# Designing a nanobody against a helical face of a Roadblock/LAMTOR2 domain

A surface that mixes bulky nonpolar side chains with charged ones poses a chemical problem: a binder must cover the former without stripping water from the latter and leaving them unpaired. The Roadblock/LAMTOR2 domain-containing protein from Methanosarcinales presents such a site, with tryptophan, methionine and isoleucine lying among arginine, lysine and acidic residues on its helices. The binder is a 118-residue nanobody. All structures and affinity changes described here are computed, and none has been tested by experiment.

Target sequence: MSRKNTLDNMFQWVRQDLSNIGGVKMSLVASRDGYIFSQPDKSNTEKYTKASATLLRTADNAMSKSGQNCLKRVIIDYPNERLIATRAGPKALVAVLIEPNTELDHIIPELDRAAWKVQEIL

Starting nanobody sequence: QVKLEESGGGLVQAGGSLRLSCAASGSTSSISFMGWFRQAPGKEREFVADISRKSGSAYYADSVKGRFTIYRDNYKNTVYLQMNSLKPEDTAVYYCNAFVVSTGQFYWGQGTQVTVSS

Modelled complex:
Amino acid sequence: MSRKNTLDNMFQWVRQDLSNIGGVKMSLVASRDGYIFSQPDKSNTEKYTKASATLLRTADNAMSKSGQNCLKRVIIDYPNERLIATRAGPKALVAVLIEPNTELDHIIPELDRAAWKVQEIL
Amino acid sequence: QVKLEESGGGLVQAGGSLRLSCAASGSTSSISFMGWFRQAPGKEREFVADISRKSGSAYYADSVKGRFTIYRDNYKNTVYLQMNSLKPEDTAVYYCNAFVVSTGQFYWGQGTQVTVSS
């Protein structure tokens, strides 16, 4: 059995913690290149994953010269939802899709902790 | 299995310090993260601090950053929570926690009371 399948199983626990927060519609764990490590069953997260990976990479490039500060997160407001994608070390990202009126003060700390766990698992 | 025993709780005046200890026994090599949660009367259990067994990196709740420090001993079987500049709102039962990523298992201690008087 490949190491990738083992990591996918491990990441679902981190993702489940995020999904228990009120206002969270969906959560995912992915590589910085947009490869999905963990997503809810029967979910199509491709567009959110691609957006998260592209924006984090683009913003890093725009703000960084040779080893400088990494962008921590991006927030994308859609008409009926908000996507928050957070850097999880150099290899991964964690993202949540939330109801637009959800209180960010309750989401961001848990998202950052989840991202730290993902970084430490990898 | 993993067994956790907390110690070091007590009564302290505001501005004071305490150090909590959590000793792990059993299958301790499988532990991925150890940490502390707390629960005040009438409130839900809340996260305080985590430490990665692999790297020793720590993560803190915003409410305790700069005042609390989590660290581990050289053998990685005991974690400590140094609590400085204590406030009455830090009053709670503090629970040690261990997480085994490979199985998804959480382990909890019985808790130790910290009371901060004004």

Residues are numbered sequentially along each chain, not by an antibody scheme. In the starting model, the binder's Phe33 in CDR1 rests against target Trp116, Lys117, Glu120 and Ile121. In CDR2, Asp50 forms a salt bridge with target Arg113, Ser52 and Ser55 hydrogen-bond to target Glu120, and Ser57 to target Trp116. In CDR3, Phe99 meets target Trp13, while Val101 meets target Met10 and Ile121.

Every mutation is in the nanobody. Each mutant is built from and compared with the best design so far, called the current lead.

## 1. Phe33→Ile

With Phe33→Ile, predicted affinity falls sharply, and the complex can no longer be modelled with confidence. Isoleucine is hydrophobic but shorter and branched, so it probably cannot replace the broad ring spanning target Trp116, Lys117, Glu120 and Ile121.

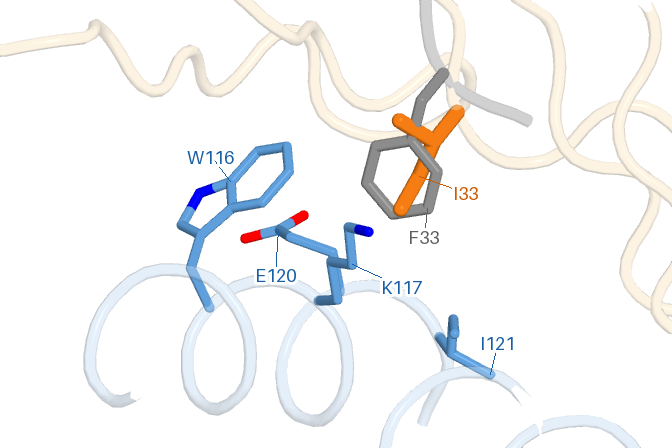
Phe33→Ile beside target Trp116, Lys117, Glu120 and Ile121, with the old side chain gray, the new one orange and target residues blue. Dashes in these pictures mark polar contacts in a single prediction; the text counts only contacts that most of the models share.

## 2. Phe33→Met and Phe99→Leu

Together, Phe33→Met and Phe99→Leu are expected to reduce affinity greatly. No reliable binding geometry emerges. The mutant gives up the rings facing target Trp116 and Trp13, respectively, and either loss could be responsible.

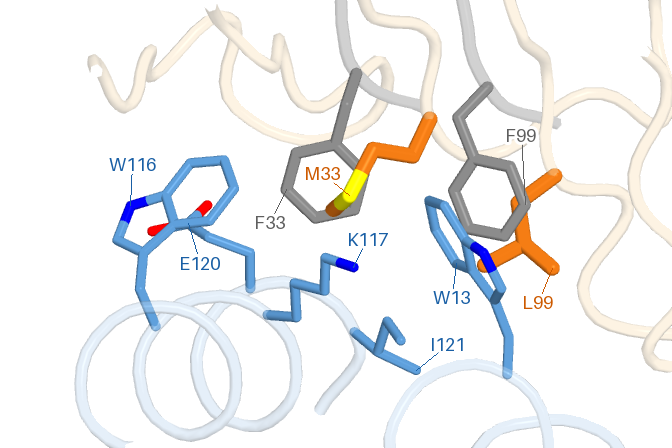
Phe33→Met and Phe99→Leu with target Trp13, Trp116, Lys117, Glu120 and Ile121.

## 3. Ser102→Gly

Ser102→Gly leaves predicted affinity essentially unchanged. Neither residue makes a persistent target contact from this CDR3 position. Binder Lys54 loses its hydrogen bond to the backbone of target Leu122, at no evident cost. The starting design remains the current lead.

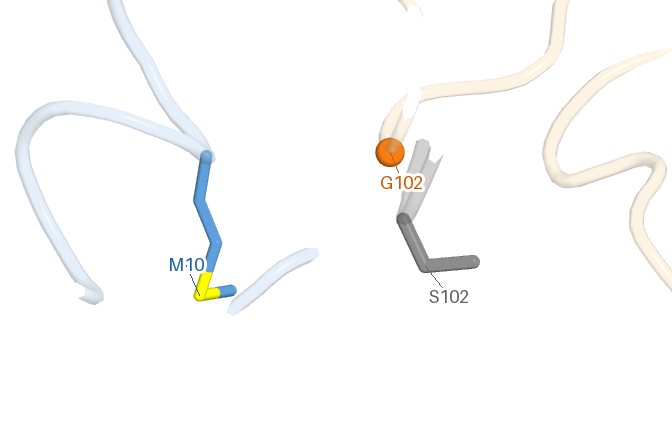
Ser102→Gly near target Met10.

## 4. Phe33→Ile, Ser55→Lys and Ser57→Phe

Combining Phe33→Ile, Ser55→Lys and Ser57→Phe causes a large decrease in predicted affinity and leaves the binding mode uncertain. The hydroxyls that bonded to target Glu120 and Trp116 are gone, but Ile33 is similarly damaging alone, so the serine replacements cannot be judged.

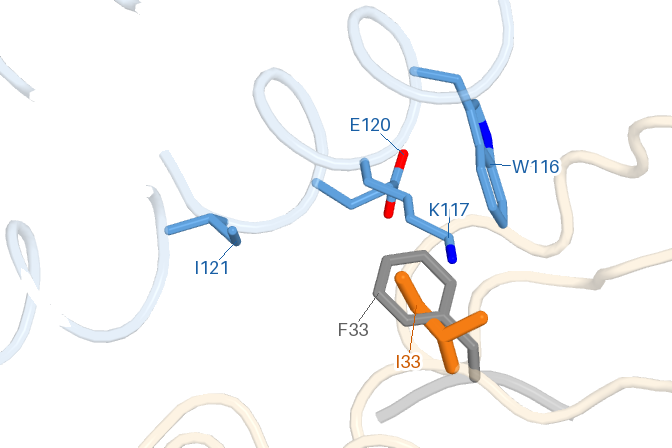
Phe33→Ile, one of this mutant's mutations, with target Trp116, Lys117, Glu120 and Ile121.

## 5. Tyr59→Phe and Val101→Ala

With Tyr59→Phe and Val101→Ala, predicted affinity rises, and this mutant becomes the current lead. In CDR2, Phe59 retains the ring's contacts with target Asp112, Arg113 and Trp116 but gives up the hydrogen bond to the Arg113 backbone. Ala101 releases target Met10 and still touches Ile121, while binder Ser57 now also leans against target Trp116. Trimming both side chains may let the surfaces settle together, although neither mutation can be credited alone.

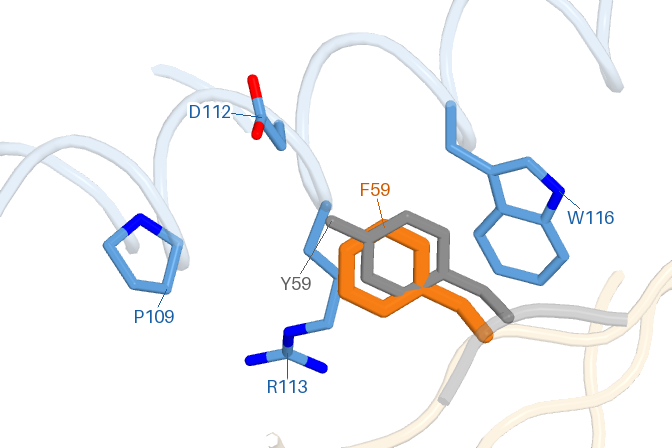
Tyr59→Phe with target Pro109, Asp112, Arg113 and Trp116.

## 6. Ser52→Glu

Ser52→Glu is expected to reduce affinity severely, and the model finds no dependable placement for the nanobody. Serine sits against target Trp116 and hydrogen-bonds to Glu120. Glutamate probably crowds this space and brings a like charge next to that target carboxylate.

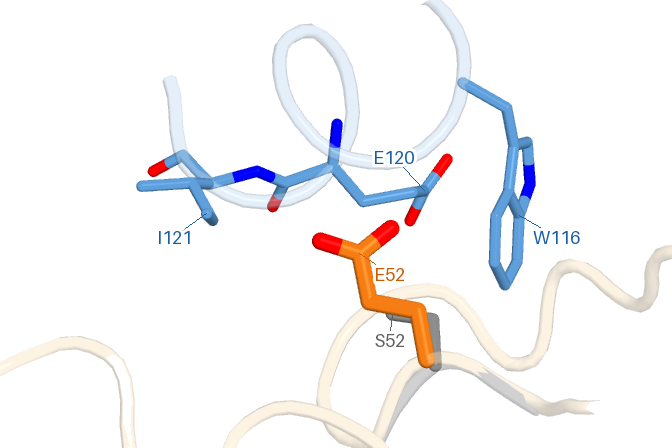
Ser52→Glu laid onto the current lead's pose, with target Trp116, Glu120 and Ile121.

## 7. Asp50→Asn, Ser55→Tyr and Ala58→Val

Predicted affinity falls steeply with Asp50→Asn, Ser55→Tyr and Ala58→Val, and no trustworthy complex results. In the current lead, Asp50 pairs with target Arg113 and Lys117, salt bridges that neutral asparagine cannot form. That is a plausible cause, but Tyr55 also replaces a small partner of target Glu120, and Val58 enlarges a residue that only grazes target Trp116.

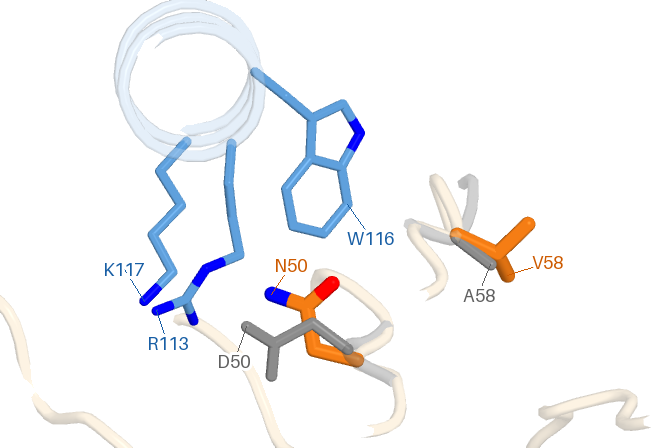
Asp50→Asn and Ala58→Val laid onto the current lead's pose, with target Arg113, Trp116 and Lys117.

## 8. Ala101→Gly

Ala101→Gly is expected to enhance affinity and is carried forward. The contact with target Ile121 disappears, and the backbones of binder residues 101 and 102 now hydrogen-bond to target Asn9. Binder Phe33 reaches target Trp13 and binder Phe99 reaches target Met10, although Asp50 loses its salt bridge to target Lys117. Removing the methyl group seems to let CDR3 lie along the target's N-terminal helix.

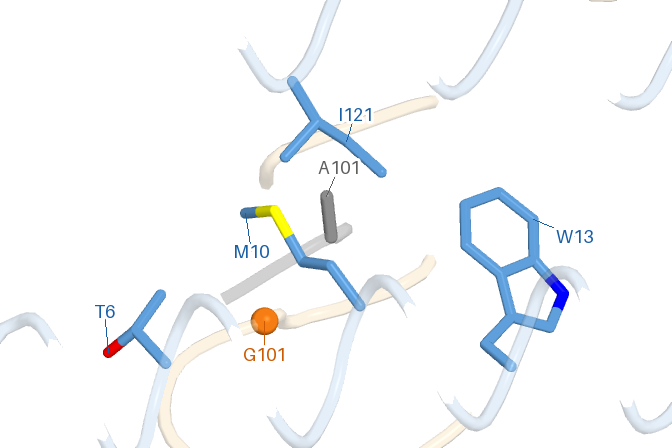
Ala101→Gly with target Thr6, Met10, Trp13 and Ile121.

## 9. Gly101→Asn

After Gly101→Asn, predicted affinity holds about level, so Gly101 stays. Asparagine keeps the backbone bond to target Asn9 and adds contacts with Thr6 and Met10, while binder Phe99 also meets Asn9. Backbone placement may therefore matter more than small size, and asparagine often adopts conformations otherwise typical of glycine.

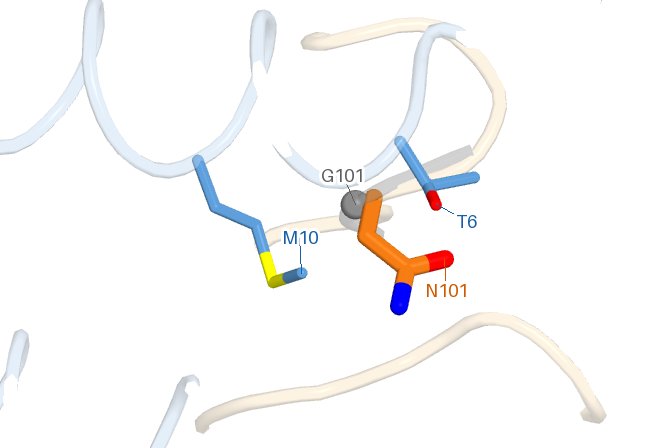
Gly101→Asn with target Thr6 and Met10.

## 10. Ser102→Thr, Thr103→Ser and Phe106→Thr

The CDR3 mutations Ser102→Thr, Thr103→Ser and Phe106→Thr increase predicted affinity, and all pass into the current lead. Thr102 preserves the backbone bond to target Asn9 and adds contact with Met1. Residue 103 only brushes target Asn9 before and after, while Thr106 largely gives up the old ring's contact with target Trp13. The added contact may help, but the individual contributions are unresolved.

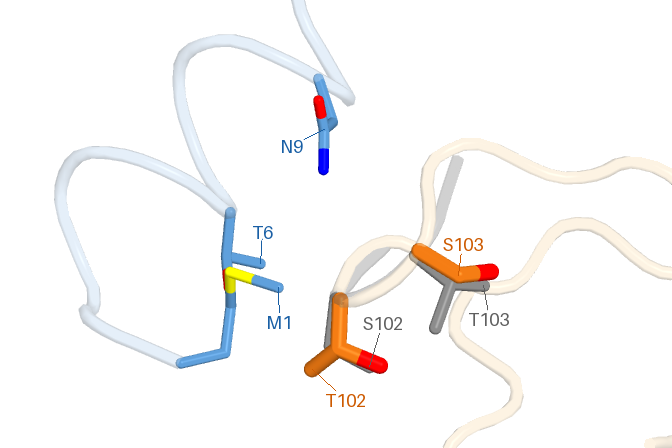
Ser102→Thr and Thr103→Ser with target Met1, Thr6 and Asn9.

## 11. Phe33→Gln

Phe33→Gln brings a large fall in predicted affinity, with no well-defined complex. The ring by now links target Trp13 to the patch around Trp116 and Ile121, and a flexible polar amide is probably a poor substitute among these nonpolar groups.

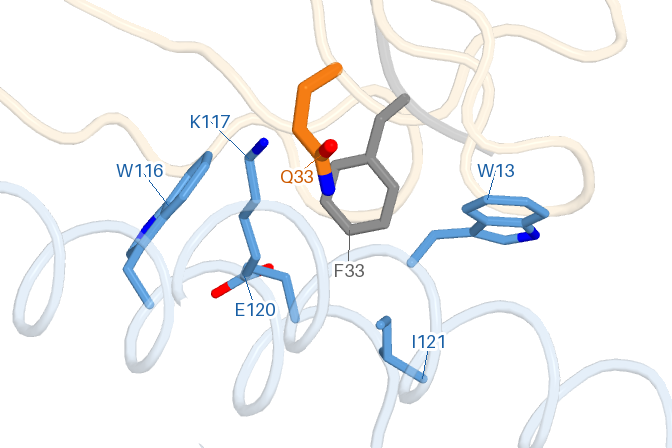
Phe33→Gln with target Trp13, Trp116, Lys117, Glu120 and Ile121.

## 12. Ser57→Ile and Phe59→Asn

Predicted affinity decreases drastically with Ser57→Ile and Phe59→Asn, and the nanobody's position becomes uncertain. Isoleucine cannot reproduce the serine's hydrogen bond to target Trp116, and asparagine lacks the ring that covers target Asp112, Arg113 and Trp116. Either change could undermine CDR2's hold.

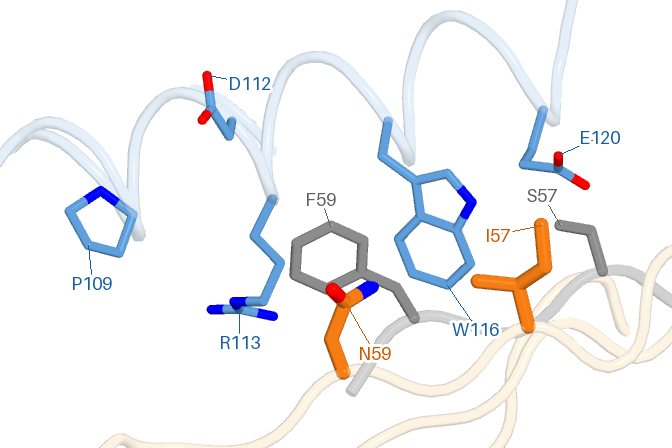
Ser57→Ile and Phe59→Asn with target Pro109, Asp112, Arg113, Trp116 and Glu120.

## 13. Ala58→Tyr, Phe59→Trp and Thr106→Ile

Ala58→Tyr, Phe59→Trp and Thr106→Ile are together expected to reduce affinity. Tyr58 stays marginal to the interface, Trp59 touches the same target residues as phenylalanine, and Ile106 makes fuller contact with target Trp13. Binder Lys54 and Ser57 even gain hydrogen bonds to target Glu120, so the contacts do not explain the decline.

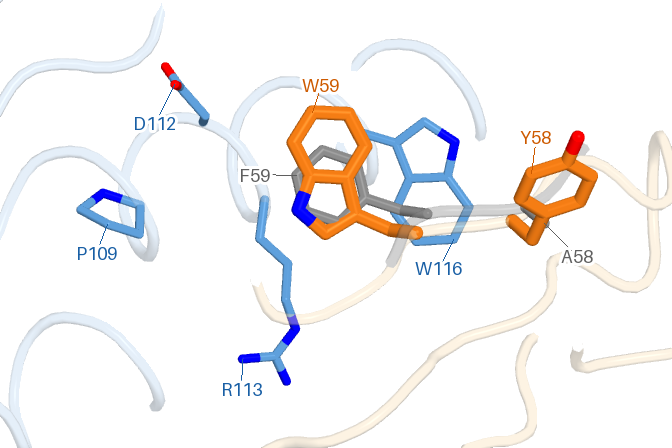
Ala58→Tyr and Phe59→Trp with target Pro109, Asp112, Arg113 and Trp116.

## 14. Phe33→Thr and Asp50→Glu

When Phe33→Thr accompanies Asp50→Glu, predicted affinity falls. Thr33 retains only Trp116 among the ring's target partners, while the longer Glu50 pairs with both target Arg113 and Lys117. Binder Phe99 trades target Met10 for Lys117 and Ile121, and Gly101 loses its bond to target Asn9. CDR3 may be shifting toward the vacated space, at a cost the extra salt bridge does not repay.

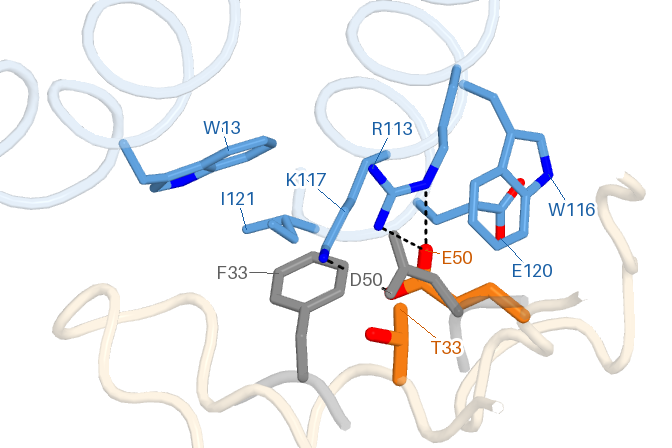
Phe33→Thr and Asp50→Glu with target Trp13, Arg113, Trp116, Lys117, Glu120 and Ile121.

## 15. Phe33→Met and Gly101→Phe

Phe33→Met with Gly101→Phe is expected to reduce affinity substantially. Met33 misses target Trp13 and Ile121. Phe101 contacts target Met10, Lys117 and Ile121 but forfeits the backbone bond to Asn9, and binder Phe99 and Lys54 lose target Met10 and Leu122, respectively. A ring at 101 apparently cannot stand in for one at 33, and may itself displace the loop.

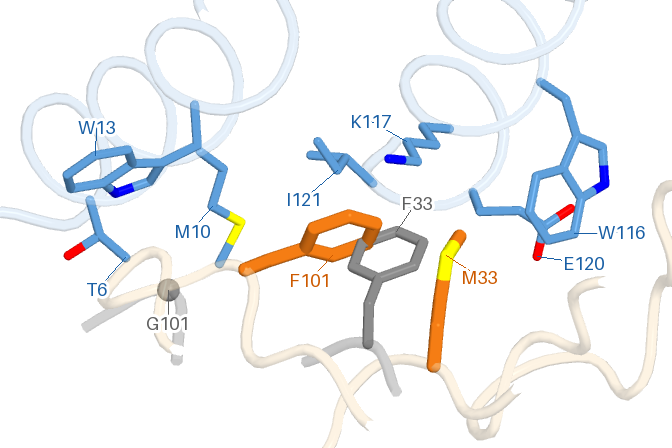
Phe33→Met and Gly101→Phe with target Thr6, Met10, Trp13, Trp116, Lys117, Glu120 and Ile121.

## 16. Phe59→Tyr, Thr102→Ser and Thr106→Phe

Restoring the starting residues through Phe59→Tyr, Thr102→Ser and Thr106→Phe decreases predicted affinity. Tyr59 keeps the ring contacts without regaining its hydrogen bond to target Arg113, and Phe106 again rests against target Trp13. Ser102 still reaches target Met1 and Asn9, so the Met1 contact is not peculiar to threonine. An unpaired tyrosine hydroxyl might be costly, but the contacts offer no clear cause.

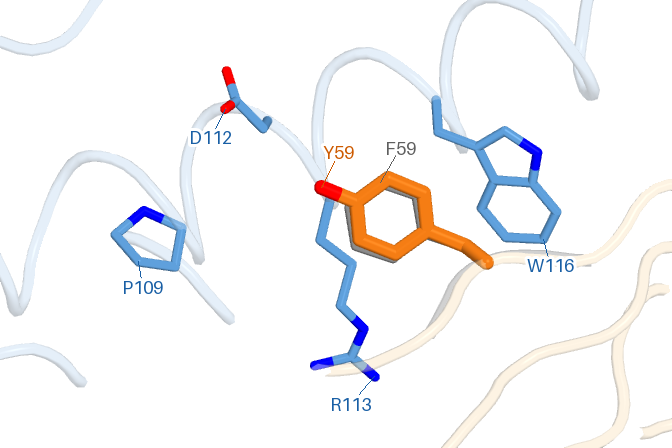
Phe59→Tyr with target Pro109, Asp112, Arg113 and Trp116.

## 17. Asp50→Pro and Phe59→Leu

A large decrease in predicted affinity follows Asp50→Pro and Phe59→Leu. Proline still touches target Trp116 but cannot pair with Arg113, and leucine no longer reaches target Asp112. The binder's Phe33, Phe99 and Gly101 lose target Trp13, Met10 and Asn9, respectively. New contacts from binder Phe47 to target Pro109 and from binder Ser103 to target Trp13 suggest that the interface has shifted.

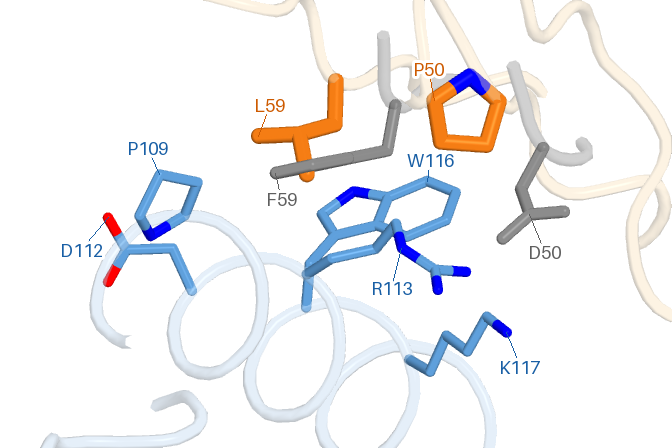
Asp50→Pro and Phe59→Leu with target Pro109, Asp112, Arg113, Trp116 and Lys117.

## 18. Ser52→Asp, Lys54→Leu and Gly101→Asp

With Ser52→Asp, Lys54→Leu and Gly101→Asp, predicted affinity falls sharply and no convincing complex is obtained. Asp52 would probably repel target Glu120, as proposed for glutamate. The mutant also replaces the lysine bonded to target Leu122 and adds charge near target Asn9, so the cause is not isolated.

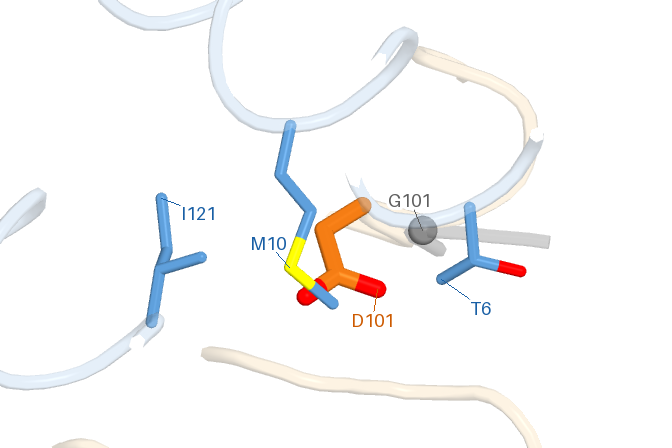
Gly101→Asp laid onto the current lead's pose, with target Thr6, Met10 and Ile121.

## 19. Phe33→Leu and Phe59→Trp

Phe33→Leu and Phe59→Trp are expected to reduce affinity greatly. Leu33 keeps target Trp116 and Lys117 but loses Trp13, Glu120 and Ile121, whereas Trp59 retains its predecessor's partners. Binder Ser57 gains a bond to target Glu120, but Ser52, Phe99 and Gly101 lose their contacts with target Trp116, Met10 and Asn9, respectively. The pattern implicates position 33, without excluding a cost from tryptophan.

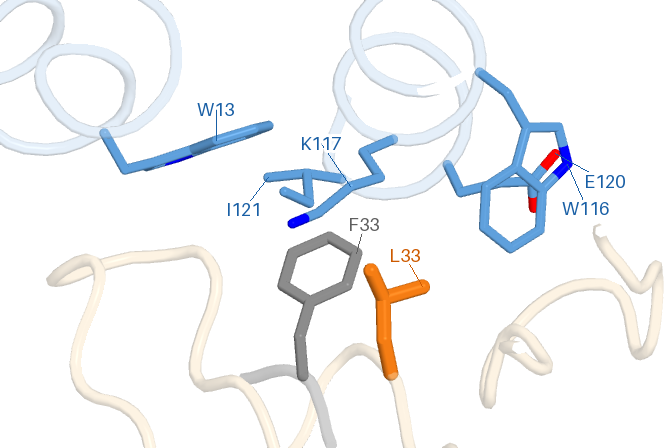
Phe33→Leu with target Trp13, Trp116, Lys117, Glu120 and Ile121.

## The final design and what the target favors

The best design is mutant 10, which differs from the start by Tyr59→Phe, Val101→Gly, Ser102→Thr, Thr103→Ser and Phe106→Thr. Its interface is modelled with confidence, and its predicted affinity is much higher than that of the starting nanobody.

Final nanobody sequence: QVKLEESGGGLVQAGGSLRLSCAASGSTSSISFMGWFRQAPGKEREFVADISRKSGSAFYADSVKGRFTIYRDNYKNTVYLQMNSLKPEDTAVYYCNAFVGTSGQTYWGQGTQVTVSS

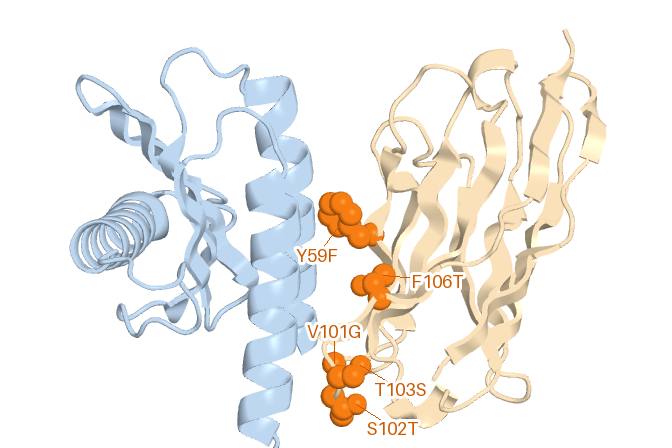
The final complex, with the target pale blue, the nanobody pale orange and side chains that differ from the start as orange spheres.

The predictions favor phenylalanine at binder position 33, where it spans target Trp13, Trp116, Lys117, Glu120 and Ile121. Every mutant lacking it has lower predicted affinity, although only isoleucine and glutamine are tested alone. The favored design also has phenylalanine at 59, over target Asp112, Arg113 and Trp116, and at 99, against target Met10 and Trp13. Evidence for these two comes only from combined mutations.

Around these rings, the models favor an acid at binder position 50 to pair with target Arg113, and small hydroxyl side chains at 52, 55 and 57 to bond with target Glu120 and Trp116. In CDR3, they favor glycine or asparagine at 101, which allow backbone hydrogen bonding to target Asn9, with Thr102, Ser103 and Thr106 supported as a set.

The predictions argue against removing the ring at binder position 33, placing an acid at 52 beside target Glu120, and, less directly, neutralizing position 50. They also give little reason to add bulk merely to gain contacts, particularly where it may pull CDR3 away from target Asn9.